Editing an antibody Fv against a RelE/ParE family toxin

The target is a type II toxin-antitoxin system RelE/ParE family toxin from Oenococcus oeni: MLNFIFPASFNKKWRSLDLNDSDKEDLKYLIANYVKNVPLNDKGQKFPGDVIRKTAGAIKYRYAPSNTNQGKSGSYRIIYFIYSEDGQNVYFLDIYPKNVKENLTDEEENKIKVFIKKFKKELRKRRK

The starting Fv, numbered sequentially along each chain: VH: QVQLVQSGAEVKKPGASVKVSCKASGYTFTDYWISWVRQAPGQGLEWMGVISGKGLKDYAQKLQGRVTMTTDTSTSTAYMELRSLRSDDTAVYYCARESLFSLDVWGQGTTVTVSS VL: DIQMTQSPSSLSASVGDRVTITCRASEDIKDLLSWYQQKPGKAPKLLIYAAEFLETGVPSRFSGSGSGTDFTLTISSLQPEDFATYYCQQNYGDGTFGQGTKLEIK

A model of the two together, with the target as the first chain:
């Protein structure tokens, strides 16, 4: 079971980019389809995008909306991470257009790292 | 050193508009969003909205239609304009740099007084 | 709408006391909570981000804890410079603040 978690802070940025609920379904579909069709490796299930090394598991994903005839032809960067709790959960952290920001700052990467580590530690406590 | 420097105090009449500036330095302006937060005398903090360095924005619902936020990337400056001012818009207006998990750097504040 | 409720609204304490301020969210905010200190006539200053992490330069007597909906700011040994109003903010949604807790030094 693959679950998608859209915090309201992510939704705020989503709306500011004129992305709607249909675009969210598109994003979910693209991720789910990748996971379904990519074989497991010796490091477990592969998810789309590139791991950001200094963040303890955040992934930078290049998102291009499938529907281009509505003027949404831009390329976006989505920052998310994965955790296991009643299935696999895709937790969205951030979205921005390619031309606004290329990479996270070192400061942002460190804050994401400590957040993810704490989040997963608290999750392990709940499971005991 | 990361710094946000705001424009000076304003006195306005009801029905007027005010535009507050927030000049950023010490970081790449387009890497972060700027939130605007106001504080009426003796009251708590009220979030007004957020804008990216490239002008992407989201406003607090209660202010939708009266507020406009803009940026000028060539000067690393964010602006907040509040229209149709009322006496209950009297407040200190802050800009703050939004990190993923907090407002990590704040401007000094701009006092806006709305009185007849 | 996510409502943030702080408790207490004010308190008085002596230098050296351990002080605890709480913040409750109306829904699960996934530990995306920050704490700010504001002294009279000054801008707020970030103390704690993501519920428990000290911002650079914040004294170690400040600590944050909690998860989900219930969060606590603790000052382990109150100093005279800690007289201020403290605010929590959720960064999960629209960034609403708690109503504030005024800390007065006896």

All structures and binding effects here are model predictions, and experiments might show something different.

With heavy-chain L100F + S102Q, the binder's predicted affinity for the target falls. In the starting design, our first parent, CDR-H3 residue L100 rests against target D94 and I112, while S102 makes no lasting contact. The variant cannot be placed reliably on the target, so its contacts are unknown. Phenylalanine may be too bulky for the leucine's space, but either edit could be responsible. The parent stays.

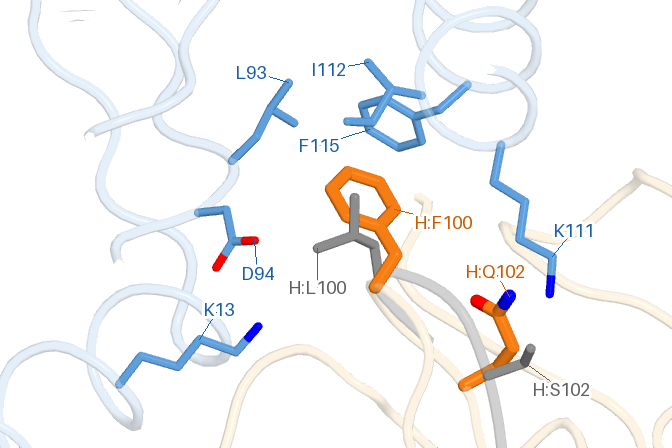
Heavy-chain L100F + S102Q near target D94, I112 and F115, with old side chains gray, new ones orange and target residues blue. Throughout, dashed lines are the polar contacts of just the one model drawn; the text follows the consensus of the predictions, so the two can differ.

In our computational screen, light-chain A50G is predicted to strengthen binding. The CDR-L2 alanine lies against target F115, which glycine, lacking a side chain, only grazes. Heavy-chain D31, Y32 and K54 also lose contacts, with target K101, T105 and V100 respectively. These losses do not explain a gain. The variant becomes the parent.

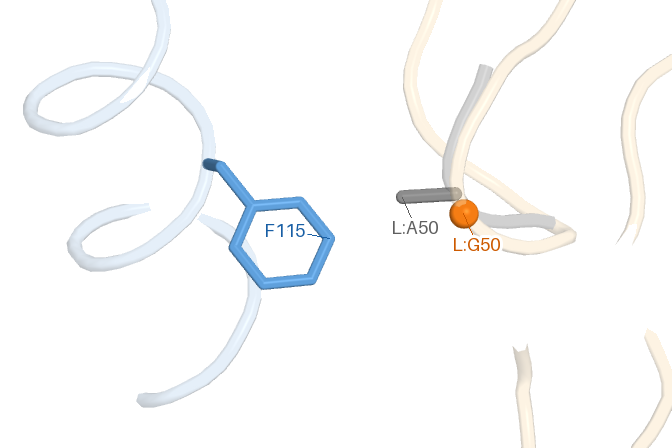
Light-chain A50G beside target F115, with the old binder laid onto the new pose.

It would seem that heavy-chain W33D + light-chain F53D leaves predicted affinity much lower. In the parent, W33 in CDR-H1 covers target K13 and S16, and F53 in CDR-L2 covers target F115, K118 and F119. No dependable pose emerges for the variant. Aspartate might look attractive beside lysines, but a lysine's long hydrocarbon stem is also a packing surface, and removing both aromatic rings probably costs too much nonpolar contact. Neither edit is kept.

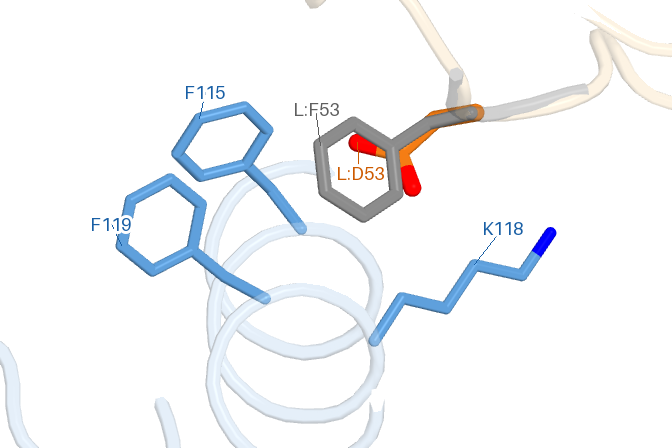
Light-chain F53D near target F115, K118 and F119, with the variant laid onto the earlier design's pose.

The binder bearing heavy-chain L100I + light-chain G93N is predicted to engage the target far more tightly than the parent does. Isoleucine keeps the leucine's backbone hydrogen bond to target S9 and its contact with target I112, but trades target D94 for L93 and E108. Branching closer to the backbone may suit this partly hydrophobic spot. In CDR-L3, G93 only brushes target A8 and N11, whereas asparagine makes a backbone hydrogen bond to N11. Either edit could supply the gain, and both pass into the new parent.

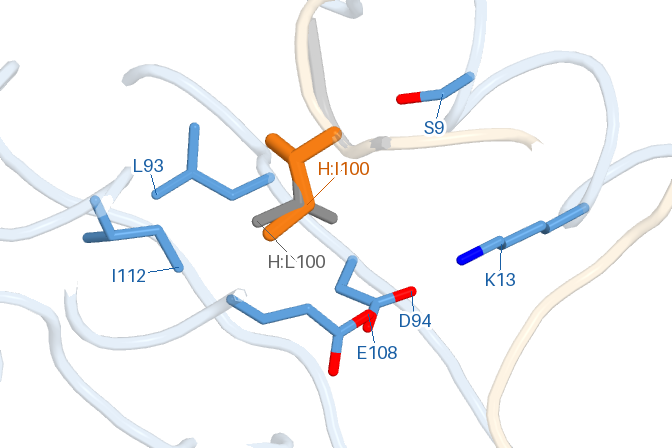
Heavy-chain L100I among target S9, L93, D94, E108 and I112.

With light-chain N93Y, modelled affinity drops. The hydrogen bond to target N11 disappears, and the tyrosine hardly reaches target A8. New backbone hydrogen bonds, from heavy-chain D31 to target K101 and from light-chain Y92 to target A8, apparently do not compensate. A compact residue may sit more easily at this end of the target's helix, and the parent keeps asparagine.

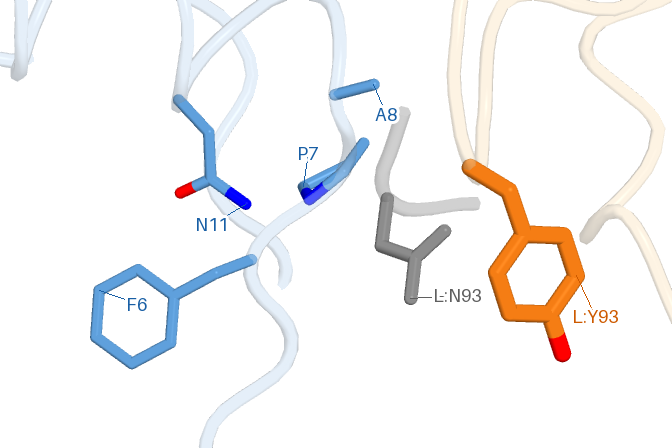
Light-chain N93Y beside target F6, P7, A8 and N11.

Light-chain N93E is predicted to weaken binding sharply. Glutamate also gives up the bond to target N11, only skimming it and target A8, and light-chain L32 loses contact with target F115. The new charge finds no partner, which may be why it fares worse than tyrosine. Asparagine again stays.

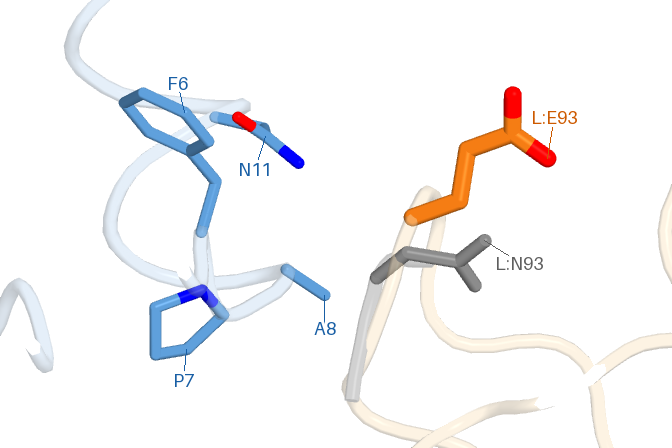
Light-chain N93E beside target F6, P7, A8 and N11.

Heavy-chain S99N + light-chain F53W would seem to leave computed affinity far lower. In CDR-H3, S99 has only glancing contact with target S9 and K111. Asparagine presses against K111, and that lysine's salt bridge with heavy-chain D104 is lost. Tryptophan keeps target F115 but exchanges target V114 and K118 for F119 and E122, farther along the helix, while light-chain L32 comes off F115. Either larger side chain could be displacing useful contacts, and both are dropped.

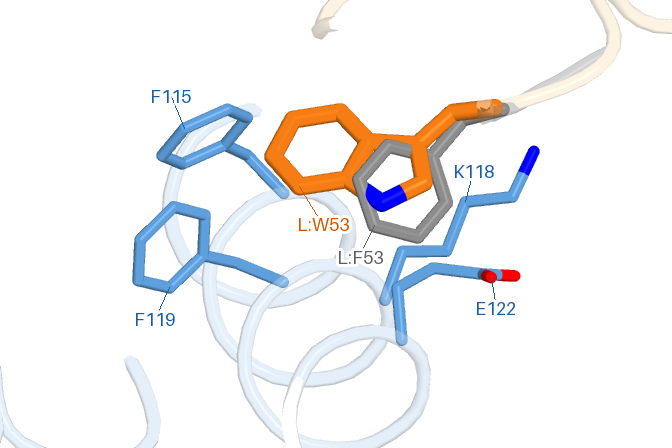
Light-chain F53W near target F115, K118, F119 and E122, with the old binder laid onto the new pose.

The binder bearing light-chain Y92L is expected to hold the target less tightly than the parent does. This CDR-L3 tyrosine leans on I5 in a target strand, whereas leucine makes only faint contact along target I5 to A8. Light-chain L32 also loses target Y91. The ring's reach seems to matter more than hydrophobicity alone, and tyrosine remains.

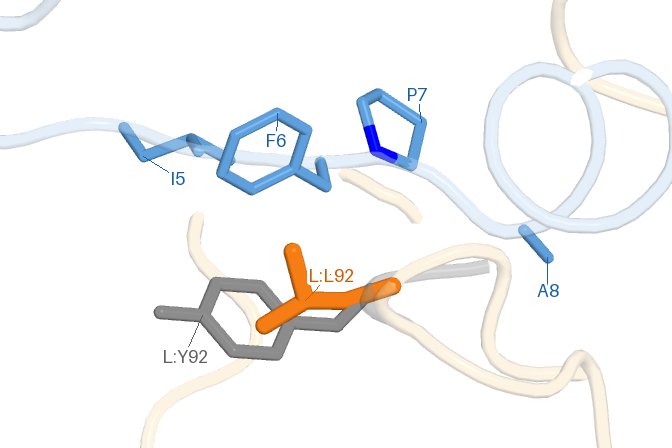
Light-chain Y92L along target I5, F6, P7 and A8.

With light-chain G50A, predicted affinity stays about where it was. The restored methyl group meets target F115 again, where glycine only grazes F115 and K118. Glycine's earlier advantage thus does not show in this parent, a reminder that an edit's effect can depend on the rest of the design. Glycine is retained.

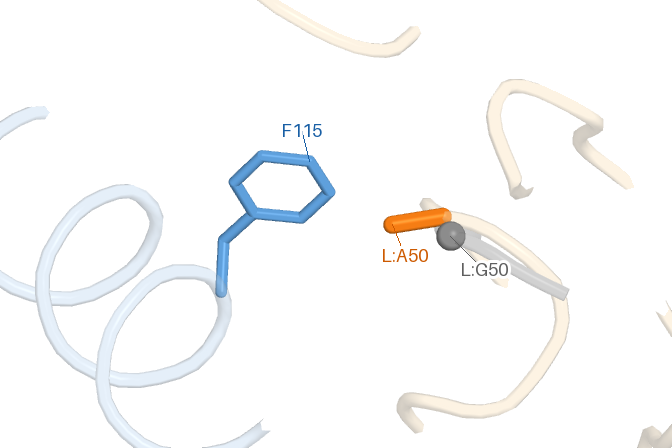
Light-chain G50A beside target F115.

In our screen, heavy-chain W33Y + light-chain F53L is predicted to improve binding. Tyrosine preserves the tryptophan's packing against target K13 and S16 and adds a hydrogen bond to S16. Leucine covers target V114, F115 and K118 just as phenylalanine does, so this patch needs no ring. Backbone hydrogen bonds appear from heavy-chain S99 to target S9 and from light-chain G50 to target K118, although light-chain E52 loses its salt bridge with K118. The benefit cannot be assigned to one edit, and the pair forms the new parent.

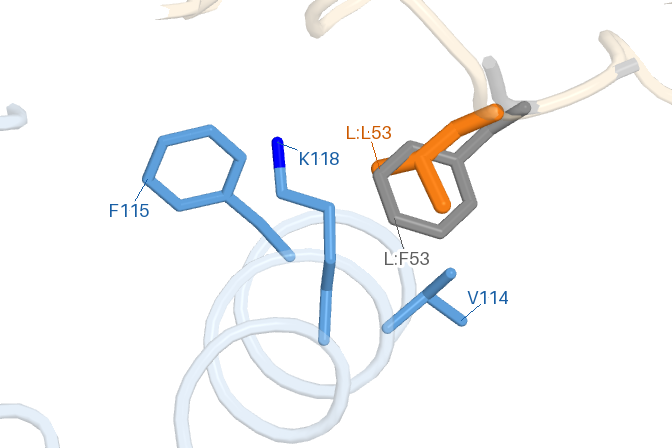
Light-chain F53L against target V114, F115 and K118.

It would seem that light-chain D31Y + N93F lowers modelled affinity. D31, in CDR-L1, lies against target F115 and F119 and forms a salt bridge with target K118. Tyrosine keeps F119 and hydrogen-bonds to target R126, but gives up F115 and the salt bridge. Light-chain L32 also loses F115, and light-chain G50 its bond to K118. Since F93 retains the backbone bond to target N11, the losses around F115 and K118 are the more visible suspect, though neither edit is isolated. The parent stands.

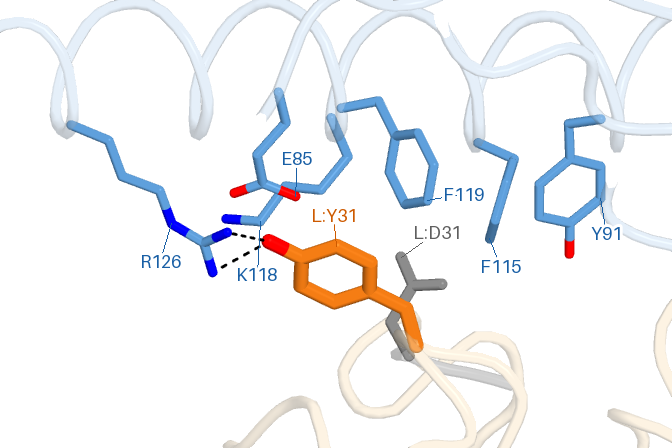
Light-chain D31Y near target F115, K118, F119 and R126.

The binder bearing heavy-chain S99Y is predicted to grip the target less tightly than the parent does. Serine's backbone hydrogen bond to target S9 gives way to a tyrosine that lies against target K111 and hydrogen-bonds to its backbone. Heavy-chain I100 loses target E108, and heavy-chain D104 loses its salt bridge with K111, as it does in the S99N variant. A larger residue here probably intrudes on that charge pair, so serine stays.

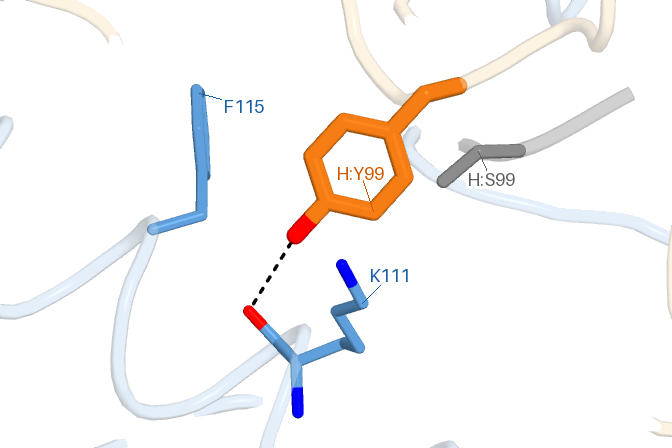
Heavy-chain S99Y beside target K111 and F115.

With heavy-chain Y33E + F101L, computed affinity declines. Glutamate still touches target K13 and hydrogen-bonds to target S16, but no longer packs against S16. In CDR-H3, F101 spans target L93, K111 and F115. Leucine keeps only F115 of these, turning to target P7 and a backbone bond with target S9, and heavy-chain I100 also loses L93. Thinner packing at either site could account for the decline, and the parent keeps both rings.

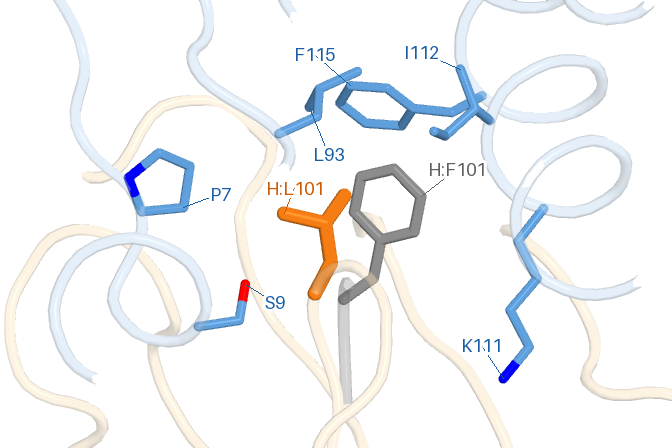
Heavy-chain F101L among target P7, S9, L93, K111 and F115.

Light-chain Y49F + N91Y is predicted to leave binding essentially unchanged. At framework position 49, phenylalanine settles against target K111 and V114, which tyrosine scarcely reaches. In CDR-L3, the new tyrosine preserves the backbone-to-backbone hydrogen bond with target A8 and adds packing on target A8 and S9. More contact does not necessarily mean tighter binding, and neither edit is adopted.

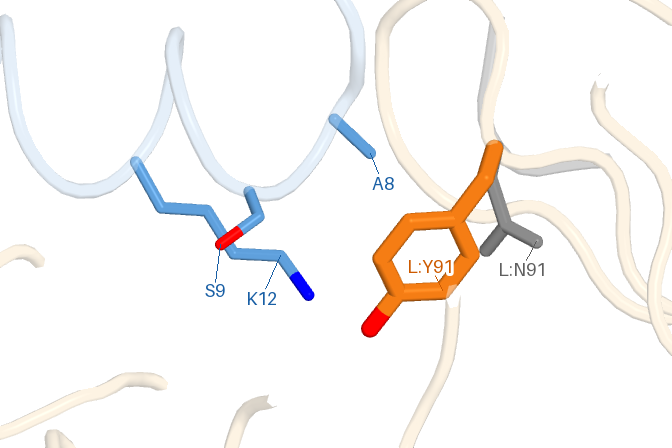
Light-chain N91Y beside target A8, S9 and K12.

Heavy-chain Y33R + K57N would seem to leave predicted affinity much lower. Arginine loses both the packing and the hydrogen bond with target S16, and puts a positive charge beside target K13. Position 57, in CDR-H2, is marginal to the interface with either side chain. Repulsion and the loss of S16 are therefore the likelier causes, although the edits are not separated. Both are discarded.

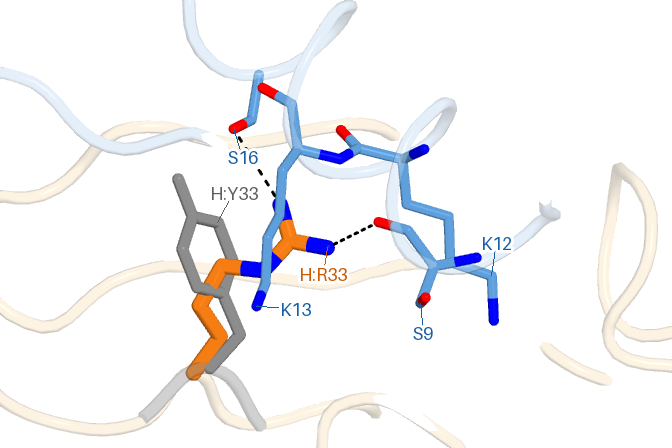
Heavy-chain Y33R near target S9, K12, K13 and S16.

The binder bearing heavy-chain L103M + light-chain N91D is expected to engage the target about as tightly as the parent does. L103 in CDR-H3 has no stable contact, and methionine only brushes target K12. Aspartate keeps the backbone-to-backbone bond with target A8 and adds hydrogen bonds to the backbone of target A8 and S9, while heavy-chain S99 switches its bond from S9 to target K111. Light-chain position 91 may be tolerant because its conserved bond needs no particular side chain. The parent is unchanged.

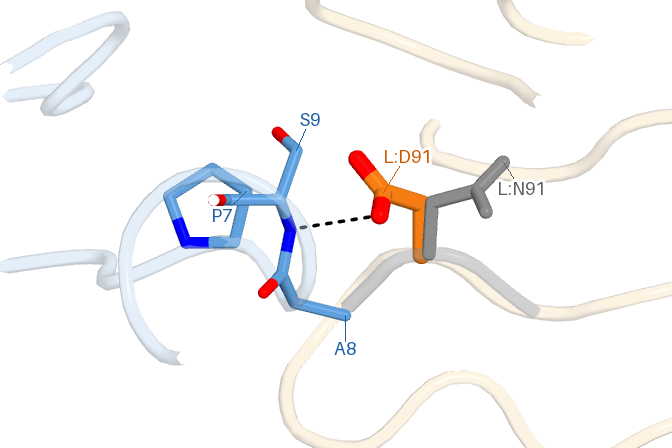
Light-chain N91D beside target P7, A8 and S9.

With heavy-chain D58A + light-chain G50A, predicted affinity holds roughly steady. Alanine at CDR-H2 position 58 still touches target R15 and S16 but cannot form aspartate's salt bridge to R15, while heavy-chain Y59 gains a backbone hydrogen bond to that arginine. Light-chain A50 trades glycine's bond to target K118 for contact with target F115. The salt bridge looks dispensable here, perhaps because the new bond offsets it. Neither edit is carried forward.

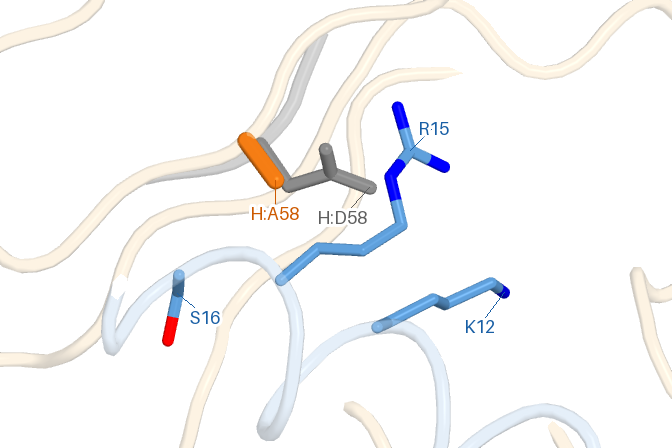
Heavy-chain D58A near target K12, R15 and S16.

The best design overall carries heavy-chain W33Y + L100I and light-chain A50G + F53L + G93N. It is predicted to bind far better than the starting design, with a confidently modelled interface.

Its sequence is: VH: QVQLVQSGAEVKKPGASVKVSCKASGYTFTDYYISWVRQAPGQGLEWMGVISGKGLKDYAQKLQGRVTMTTDTSTSTAYMELRSLRSDDTAVYYCARESIFSLDVWGQGTTVTVSS VL: DIQMTQSPSSLSASVGDRVTITCRASEDIKDLLSWYQQKPGKAPKLLIYGAELLETGVPSRFSGSGSGTDFTLTISSLQPEDFATYYCQQNYNDGTFGQGTKLEIK

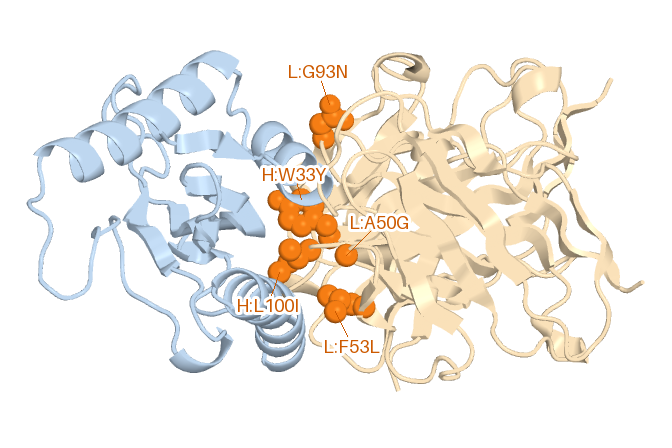
The final complex, with the target pale blue, the binder pale orange and side chains that differ from the start shown as orange spheres.

For this target, the predictions favor well-fitted hydrophobic side chains over L93 and the helix face bearing I112, V114 and F115. Heavy-chain I100 and F101 and light-chain L53 fill that role, with glycine or alanine at light-chain 50. They also favor keeping acidic partners for the target's lysines, heavy-chain D104 for K111 and light-chain D31 for K118, and a small serine at heavy-chain 99 that leaves the K111 pairing intact.

Toward the target's N-terminus, the preferred design has an aromatic hydrogen-bonding residue at heavy-chain 33 over target K13 and S16, a tyrosine at light-chain 92 against target I5, and a compact, neutral asparagine at light-chain 93 by target N11. Light-chain 49 and 91 and heavy-chain 58 and 103 appear more forgiving.

The predictions argue against charge at heavy-chain 33, glutamate or large rings at light-chain 93, aspartate or tryptophan at light-chain 53, and extra bulk at heavy-chain 99 or 100. Several of these preferences rest on paired edits, so they are less certain than those from single edits at heavy-chain 99 and light-chain 92 and 93.